# Fitting a minibinder to FliW

How do you grip a surface where oily side chains lie among charged loops? A binder has to cover the hydrophobic groups while leaving polar ones either wet or paired. That is the problem posed by FliW, a flagellar assembly protein from Bacillus.

Target sequence: MMKLVTKYHGKIEIEQSEVIHFPKGIPAFEEEQEFILLQLTDEKIYYILQSVKTPDLGFVVTDPFLFFKDYDFQLDESTVKALDLKSPTDVKILTIVSVRDPFSNSTANLQAPIVINANKNRAKQVVLNVENYHTKHRLFNEIPVGSEG

Our minibinder has 63 residues, forming a long opening loop and two helices.

Starting sequence: MKDSPFRISRKNRVSGPYFDEEEFKEALEFVKKLKKEAGKQTPLVVRIFKKLLKVSEKLGIKF

Backbone model:
Amino acid sequence: MMKLVTKYHGKIEIEQSEVIHFPKGIPAFEEEQEFILLQLTDEKIYYILQSVKTPDLGFVVTDPFLFFKDYDFQLDESTVKALDLKSPTDVKILTIVSVRDPFSNSTANLQAPIVINANKNRAKQVVLNVENYHTKHRLFNEIPVGSEG
Amino acid sequence: MKDSPFRISRKNRVSGPYFDEEEFKEALEFVKKLKKEAGKQTPLVVRIFKKLLKVSEKLGIKF
């Protein structure tokens, strides 16, 4: 059991086993190697990926498969090896959300998902080489196309 | 189409000790509602937006 200071959630107690390790940090934040996921909304859609070390550093994240049904990519061998991934069932994917005003303009970074080995709590932000994925994909369409989900 | 051992998609969505299928289905239903309402000032949209914006401003970091 460890105590953590966070800007939004205040002082909280976490289990050491909840810490997600980023061996090489996150791009532009290479010194930040430990994060924890904190639930942000009751609907379990949005979370803060919160730095353990730095109380005012965090990222709003979501599961991209909730918003983007066609999101599809291959993990390269170096990532599989670096995260010690043994099975696709080990993998959890999160994407960073840029919150905009109006809310309908908010975006997710599909070009650089955060890939987590959920079994070992080890993670890496991976930059994809997929032509259709960019850093700003709108979470919401103007008009829904298709009636299925 | 490619022989990747680790292809990630919604179709082969990861499951394991940390995946909760019921929880994902519930979240998906809320996302569907949120997508339909995002351009409106519904109670759901207002609540979600205010919370996310407050967090974004309080963290002091632009993404």

Every structure and outcome here comes from computational prediction, with no experiment behind it. Swaps always name binder residues, and each round is compared with the baseline, the best design so far.

## Round 1

What follows from Y18->F + L52->F? The tyrosine touches target A118 and N119, and the leucine meets target L40, Y46, V99 and F103.

Predicted affinity holds about level, so the baseline stays. Binder F18 loses steady contact, while F52 keeps the leucine's partners, suggesting that this hydrophobic patch has room for a ring.

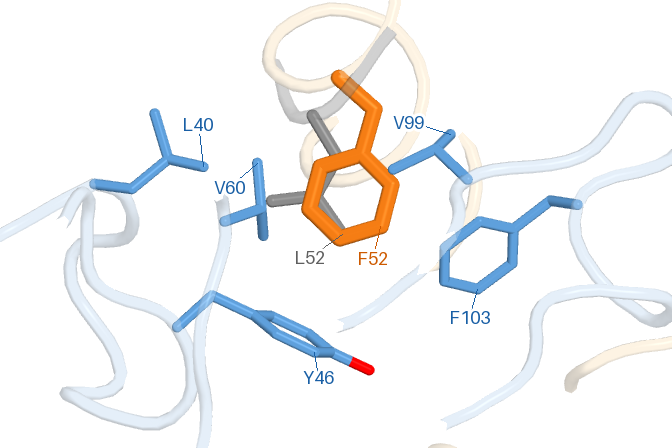
L52->F, with the old side chain gray, the new one orange, and target L40, Y46, V99 and F103 blue. Only one of the repeated predictions is pictured each time, with dashes for its possible hydrogen bonds; the discussion ignores those that don't recur across predictions.

## Round 2

Binder R13 forms a salt bridge with target D63, and binder K58 makes a backbone hydrogen bond to target K7. What does R13->V + K58->R do?

It is expected to make little difference. The valine meets target F65, P88 and V91, perhaps offsetting the lost bridge with hydrophobic contact. The new arginine only grazes FliW.

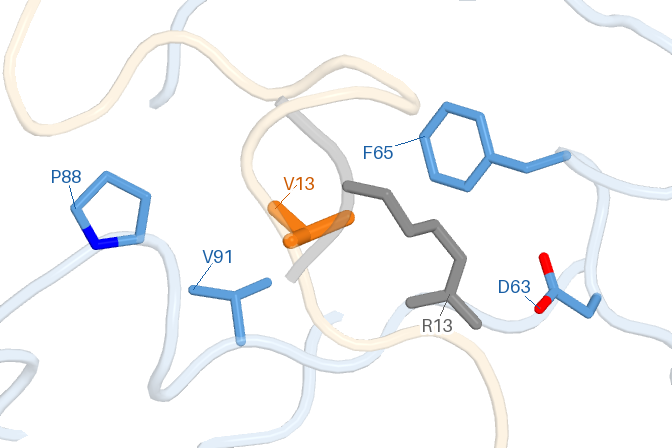
R13->V beside target D63, F65, P88 and V91.

## Round 3

How about K35->M + I48->V + V55->I + K58->I? These helical positions touch, respectively, target F67, Y46, L40 and K7, among others.

Predicted affinity falls steeply. The variant cannot be placed reliably, so no contacts tell us which swap is responsible.

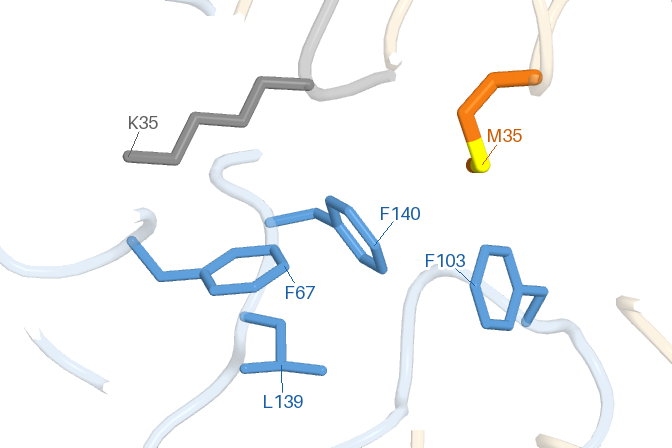
K35->M, overlaid on the baseline pose near target F67 and F140.

## Round 4

What would you expect from S9->R + E26->K + K54->P + I61->L? The glutamate has no steady partner, and the others touch target D72, Y8 and L57, respectively.

The set is expected to hurt badly, and no trustworthy complex emerges. Proline lacks a backbone NH and may disrupt the second helix, though it is not tested alone.

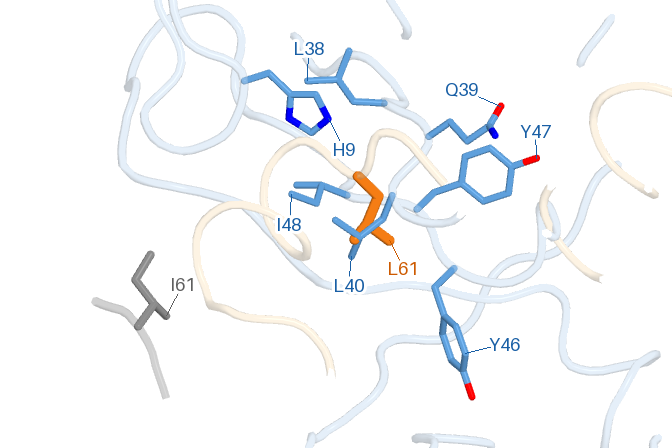
I61->L, overlaid on the baseline pose with target L40, Y46 and I48.

## Round 5

The first helix's L34 lies against target F103 and F140, and the terminal F63 against target F59 and I96. What comes of L34->V + F63->L?

Predicted affinity falls. The valine keeps only target F140, and the leucine just brushes target I96. Either smaller side chain may lack the necessary reach.

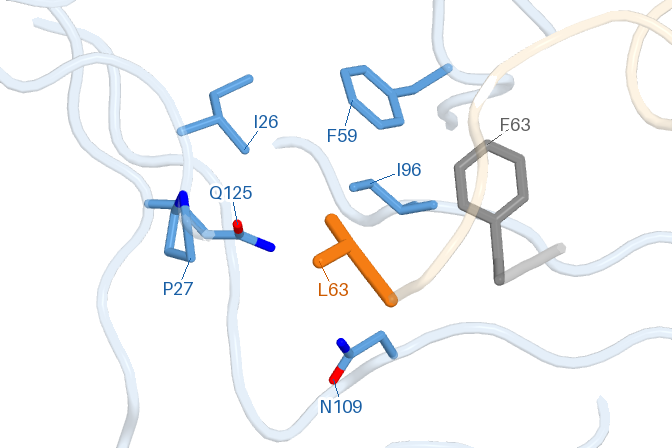
F63->L near target F59 and I96, with the old binder overlaid on the new pose.

## Round 6

Where does S15->P + F24->L + L52->D + I61->V lead? The serine has no lasting contact, the phenylalanine meets target F65 and L66, the leucine sits by target Y46 and F103, and the isoleucine touches target L57.

Predicted affinity drops sharply, leaving the binding geometry uncertain. Burying aspartate's charge in a hydrophobic patch is one plausible cause.

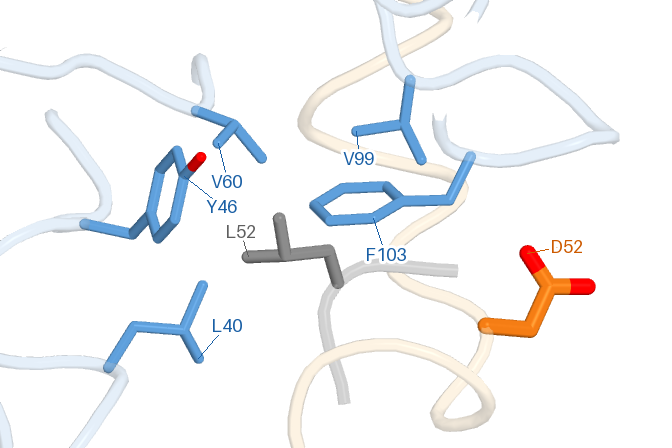
L52->D, overlaid on the baseline pose among target L40, Y46, V99 and F103.

## Round 7

And S4->A + Y18->K + K35->R + L59->Q? In order, the old residues skim target Q74, touch target A118, hydrogen-bond to target F67's backbone, and rest against target I48 and G58.

Predicted affinity hardly moves. Binder K18 and R35 preserve their predecessors' contacts, which may explain the tolerance, although Q59 makes only faint contact.

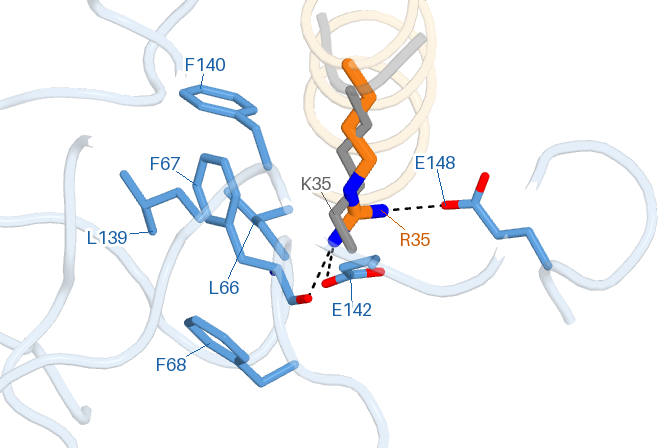
K35->R beside target F67, F140 and E142.

## Round 8

In the opening loop, I8 nestles among target F65, F73, L75, V91 and I93, while S9 touches target D72. How does I8->L + S9->Y fare?

The pair is expected to hurt. Neither new residue holds steady contact, and backbone hydrogen bonds to target F73 and L75 disappear. Leucine's different branching or tyrosine's bulk may dislodge the loop.

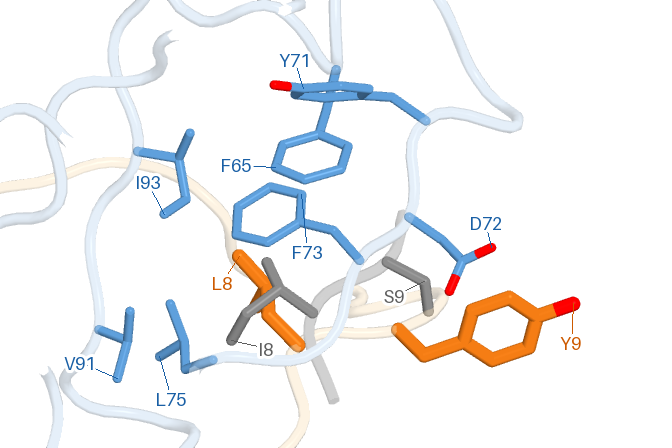
I8->L + S9->Y near target F65, D72, F73 and L75.

## Round 9

What happens with S4->I + F24->Y + V31->N + L53->T? Binder F24 covers target F65 and L66, and binder V31 meets target I45, L66 and F67. The other two scarcely reach FliW.

Predicted affinity falls a long way. The tyrosine loses target F65, and the asparagine trades packing against target L66 for a hydrogen bond to its backbone. Added polarity probably suits this oily surface poorly.

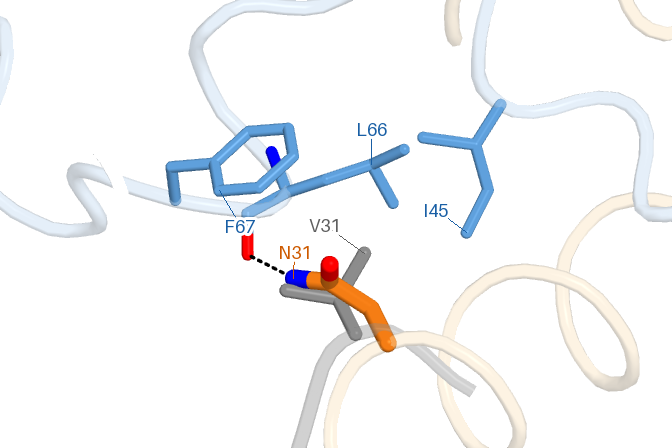
V31->N beside target I45, L66 and F67.

## Round 10

Binder I8 occupies the pocket around target F73, and binder A38 touches target S104 and F140. What does I8->F + A38->V bring?

Predicted affinity rises, and both swaps enter the baseline. Each keeps its old contacts, with the phenylalanine adding target P88 and the valine target F103. Binder K35 also gains a salt bridge to target E142. Fuller packing is a likely reason, though we cannot divide the credit.

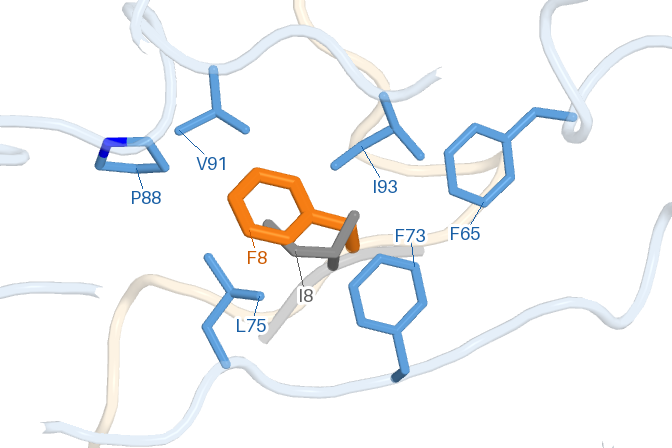
I8->F among target F65, F73, L75, P88, V91 and I93.

## Round 11

What about F8->M + K51->E? The ring sits in that same pocket, while the lysine lightly brushes target Y8, L40 and T41.

These swaps are expected to hurt severely, and the binder finds no dependable placement. Flexible methionine may anchor the loop less well, or glutamate may be repelled by target D42 and E43.

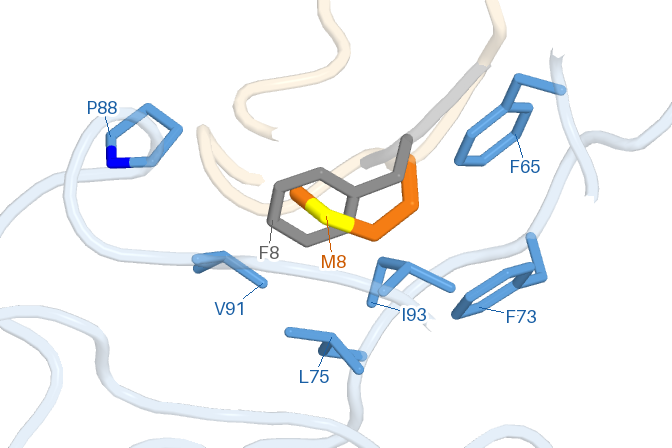
F8->M among target F65, F73, L75 and P88.

## Round 12

Binder V31 faces target I45, L66 and F67, and binder L53 skims target V99. How does V31->F + L53->F turn out?

Predicted affinity plunges, with no reliable structure to inspect. A ring at position 31 might crowd the first helix against FliW, but the second swap could also contribute.

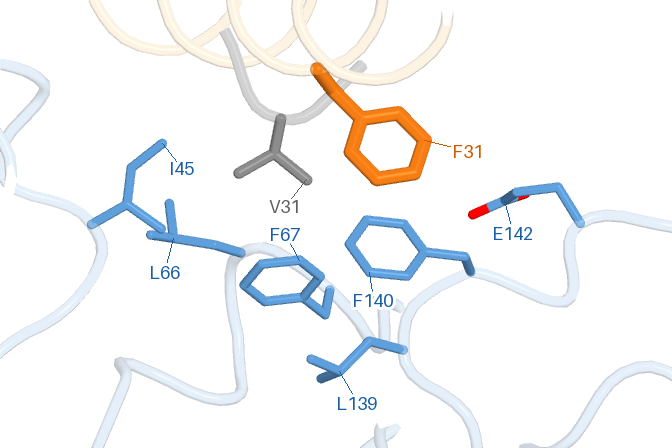
V31->F, overlaid on the baseline pose by target I45, L66 and F67.

## Round 13

What do you make of V38->L + I48->F? The valine contacts target F103, S104 and F140, and the isoleucine target Y46 and F103.

There is a large fall in predicted affinity. Both positions lose target F103, and binder F49 loses target V99 and R100. The extra bulk may shift the helices away from that loop.

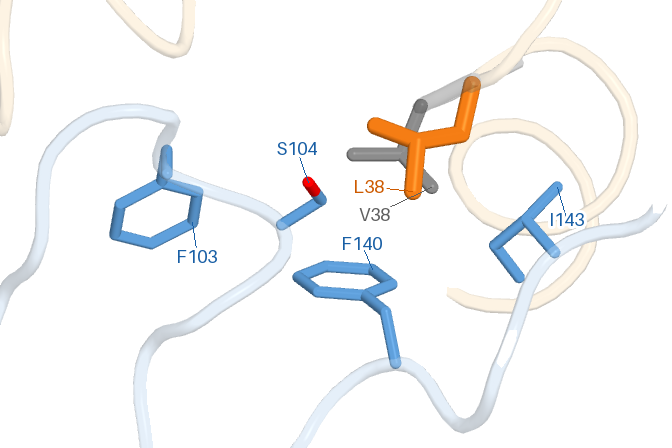
V38->L beside target F103, S104 and F140.

## Round 14

Binder D3 and F19 lack steady partners, R13 pairs with target D63, and binder L59 touches target I48, D56 and G58. Where does D3->L + R13->F + F19->K + L59->Y take us?

The combination is expected to help, and all four swaps join the baseline. The tyrosine spreads across target K7, Y8, Q50 and D56 through G58, hydrogen-bonding to Q50 and the backbone of Y8. A ring with a polar tip suits such mixed surroundings and is the likeliest contributor. The other new residues make little or no contact, but the opening loop gains hydrogen bonds, so they may matter indirectly.

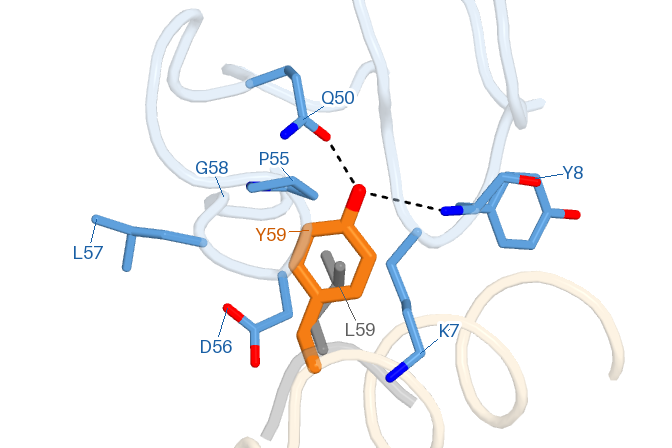
L59->Y among target K7, Y8, Q50 and D56.

## Round 15

What results from R10->I + A27->E + F49->L + K51->M? The arginine hydrogen-bonds to target F65's backbone, the alanine touches target L66, the phenylalanine covers target V99 through D101 and F103, and the lysine now pairs with target D42.

Predicted affinity falls heavily. That hydrogen bond and salt bridge vanish, the leucine retains only target F103, and the glutamate lands beside target E43 and K44. Several losses probably add up.

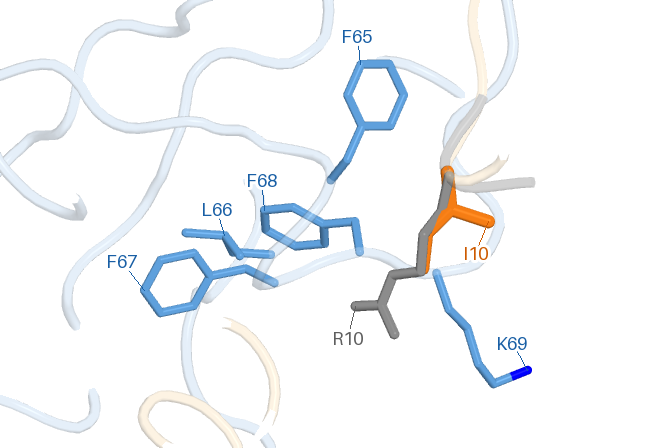
R10->I near target F65 and K69.

## Round 16

Binder L28 touches target L66, while binder Q41 has no stable contact. What is the effect of L28->I + Q41->E?

It is expected to hurt, although neither position changes partners. The second helix loses some contacts, including those of L44 and I48 with target E43, but the cause is unclear.

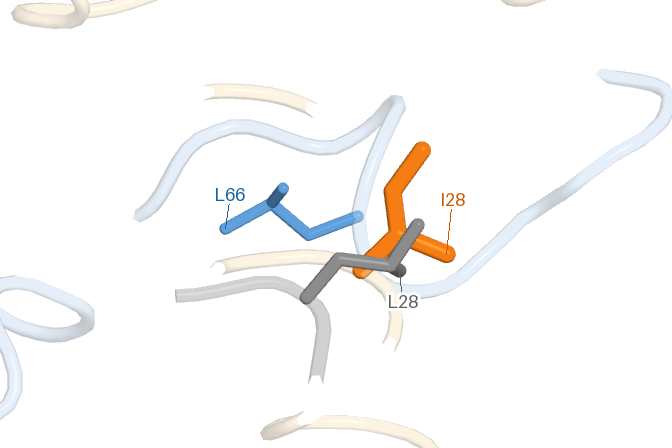
L28->I beside target L66.

## Round 17

How does G16->W + L28->I + V31->Y + R47->K compare? The glycine makes a backbone hydrogen bond to target D63, the leucine and valine share target L66, and the arginine pairs with target E43.

Predicted affinity ends up far lower. The tryptophan finds new packing but loses the hydrogen bond, the isoleucine keeps its partner, the tyrosine exchanges target I45 for F140, and the lysine switches to target D42. Binder A27 and L34 also lose contacts, suggesting that added bulk displaces the first helix.

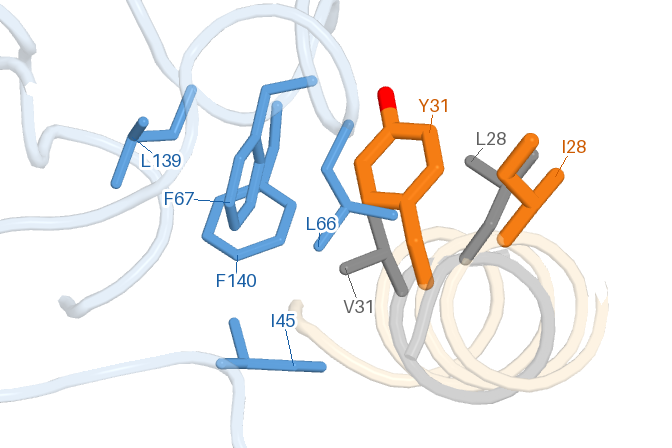
V31->Y + L28->I near target I45, L66, F67 and F140.

## What FliW wants from a binder

The best design comes from round 14 and carries D3->L + I8->F + R13->F + F19->K + A38->V + L59->Y. Its modelled interface is confident, and its predicted affinity is far above that of the start.

Final sequence: MKLSPFRFSRKNFVSGPYKDEEEFKEALEFVKKLKKEVGKQTPLVVRIFKKLLKVSEKYGIKF

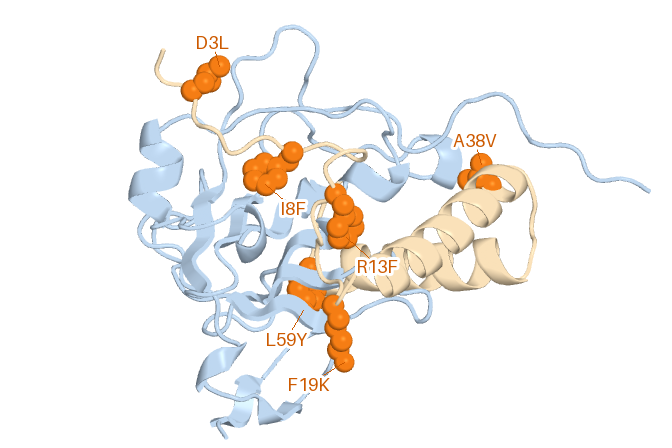
The final complex, with FliW pale blue, the binder pale orange, and side chains that differ from the start as orange spheres.

Because swaps always come in groups here, preferences at single positions remain inferences. The predictions favor an opening loop that pairs its backbone with target F73 and L75, anchored by the binder's aromatic F6 and F8, with R10 bonding to target F65's backbone.

On the first helix, they favor hydrophobic F24 and compact V31 around target L66, with L34 and V38 against target F103 and F140. On the second, they favor hydrophobic I48, F49 and L52 around target F103, positive R47 and K51 facing target E43 and D42, and a tyrosine at 59 that both packs and hydrogen-bonds.

They argue against leucine or methionine at binder position 8, polar or aromatic residues at 31, further bulk at 38 and 48 together, negative charge at 52, and proline within the second helix.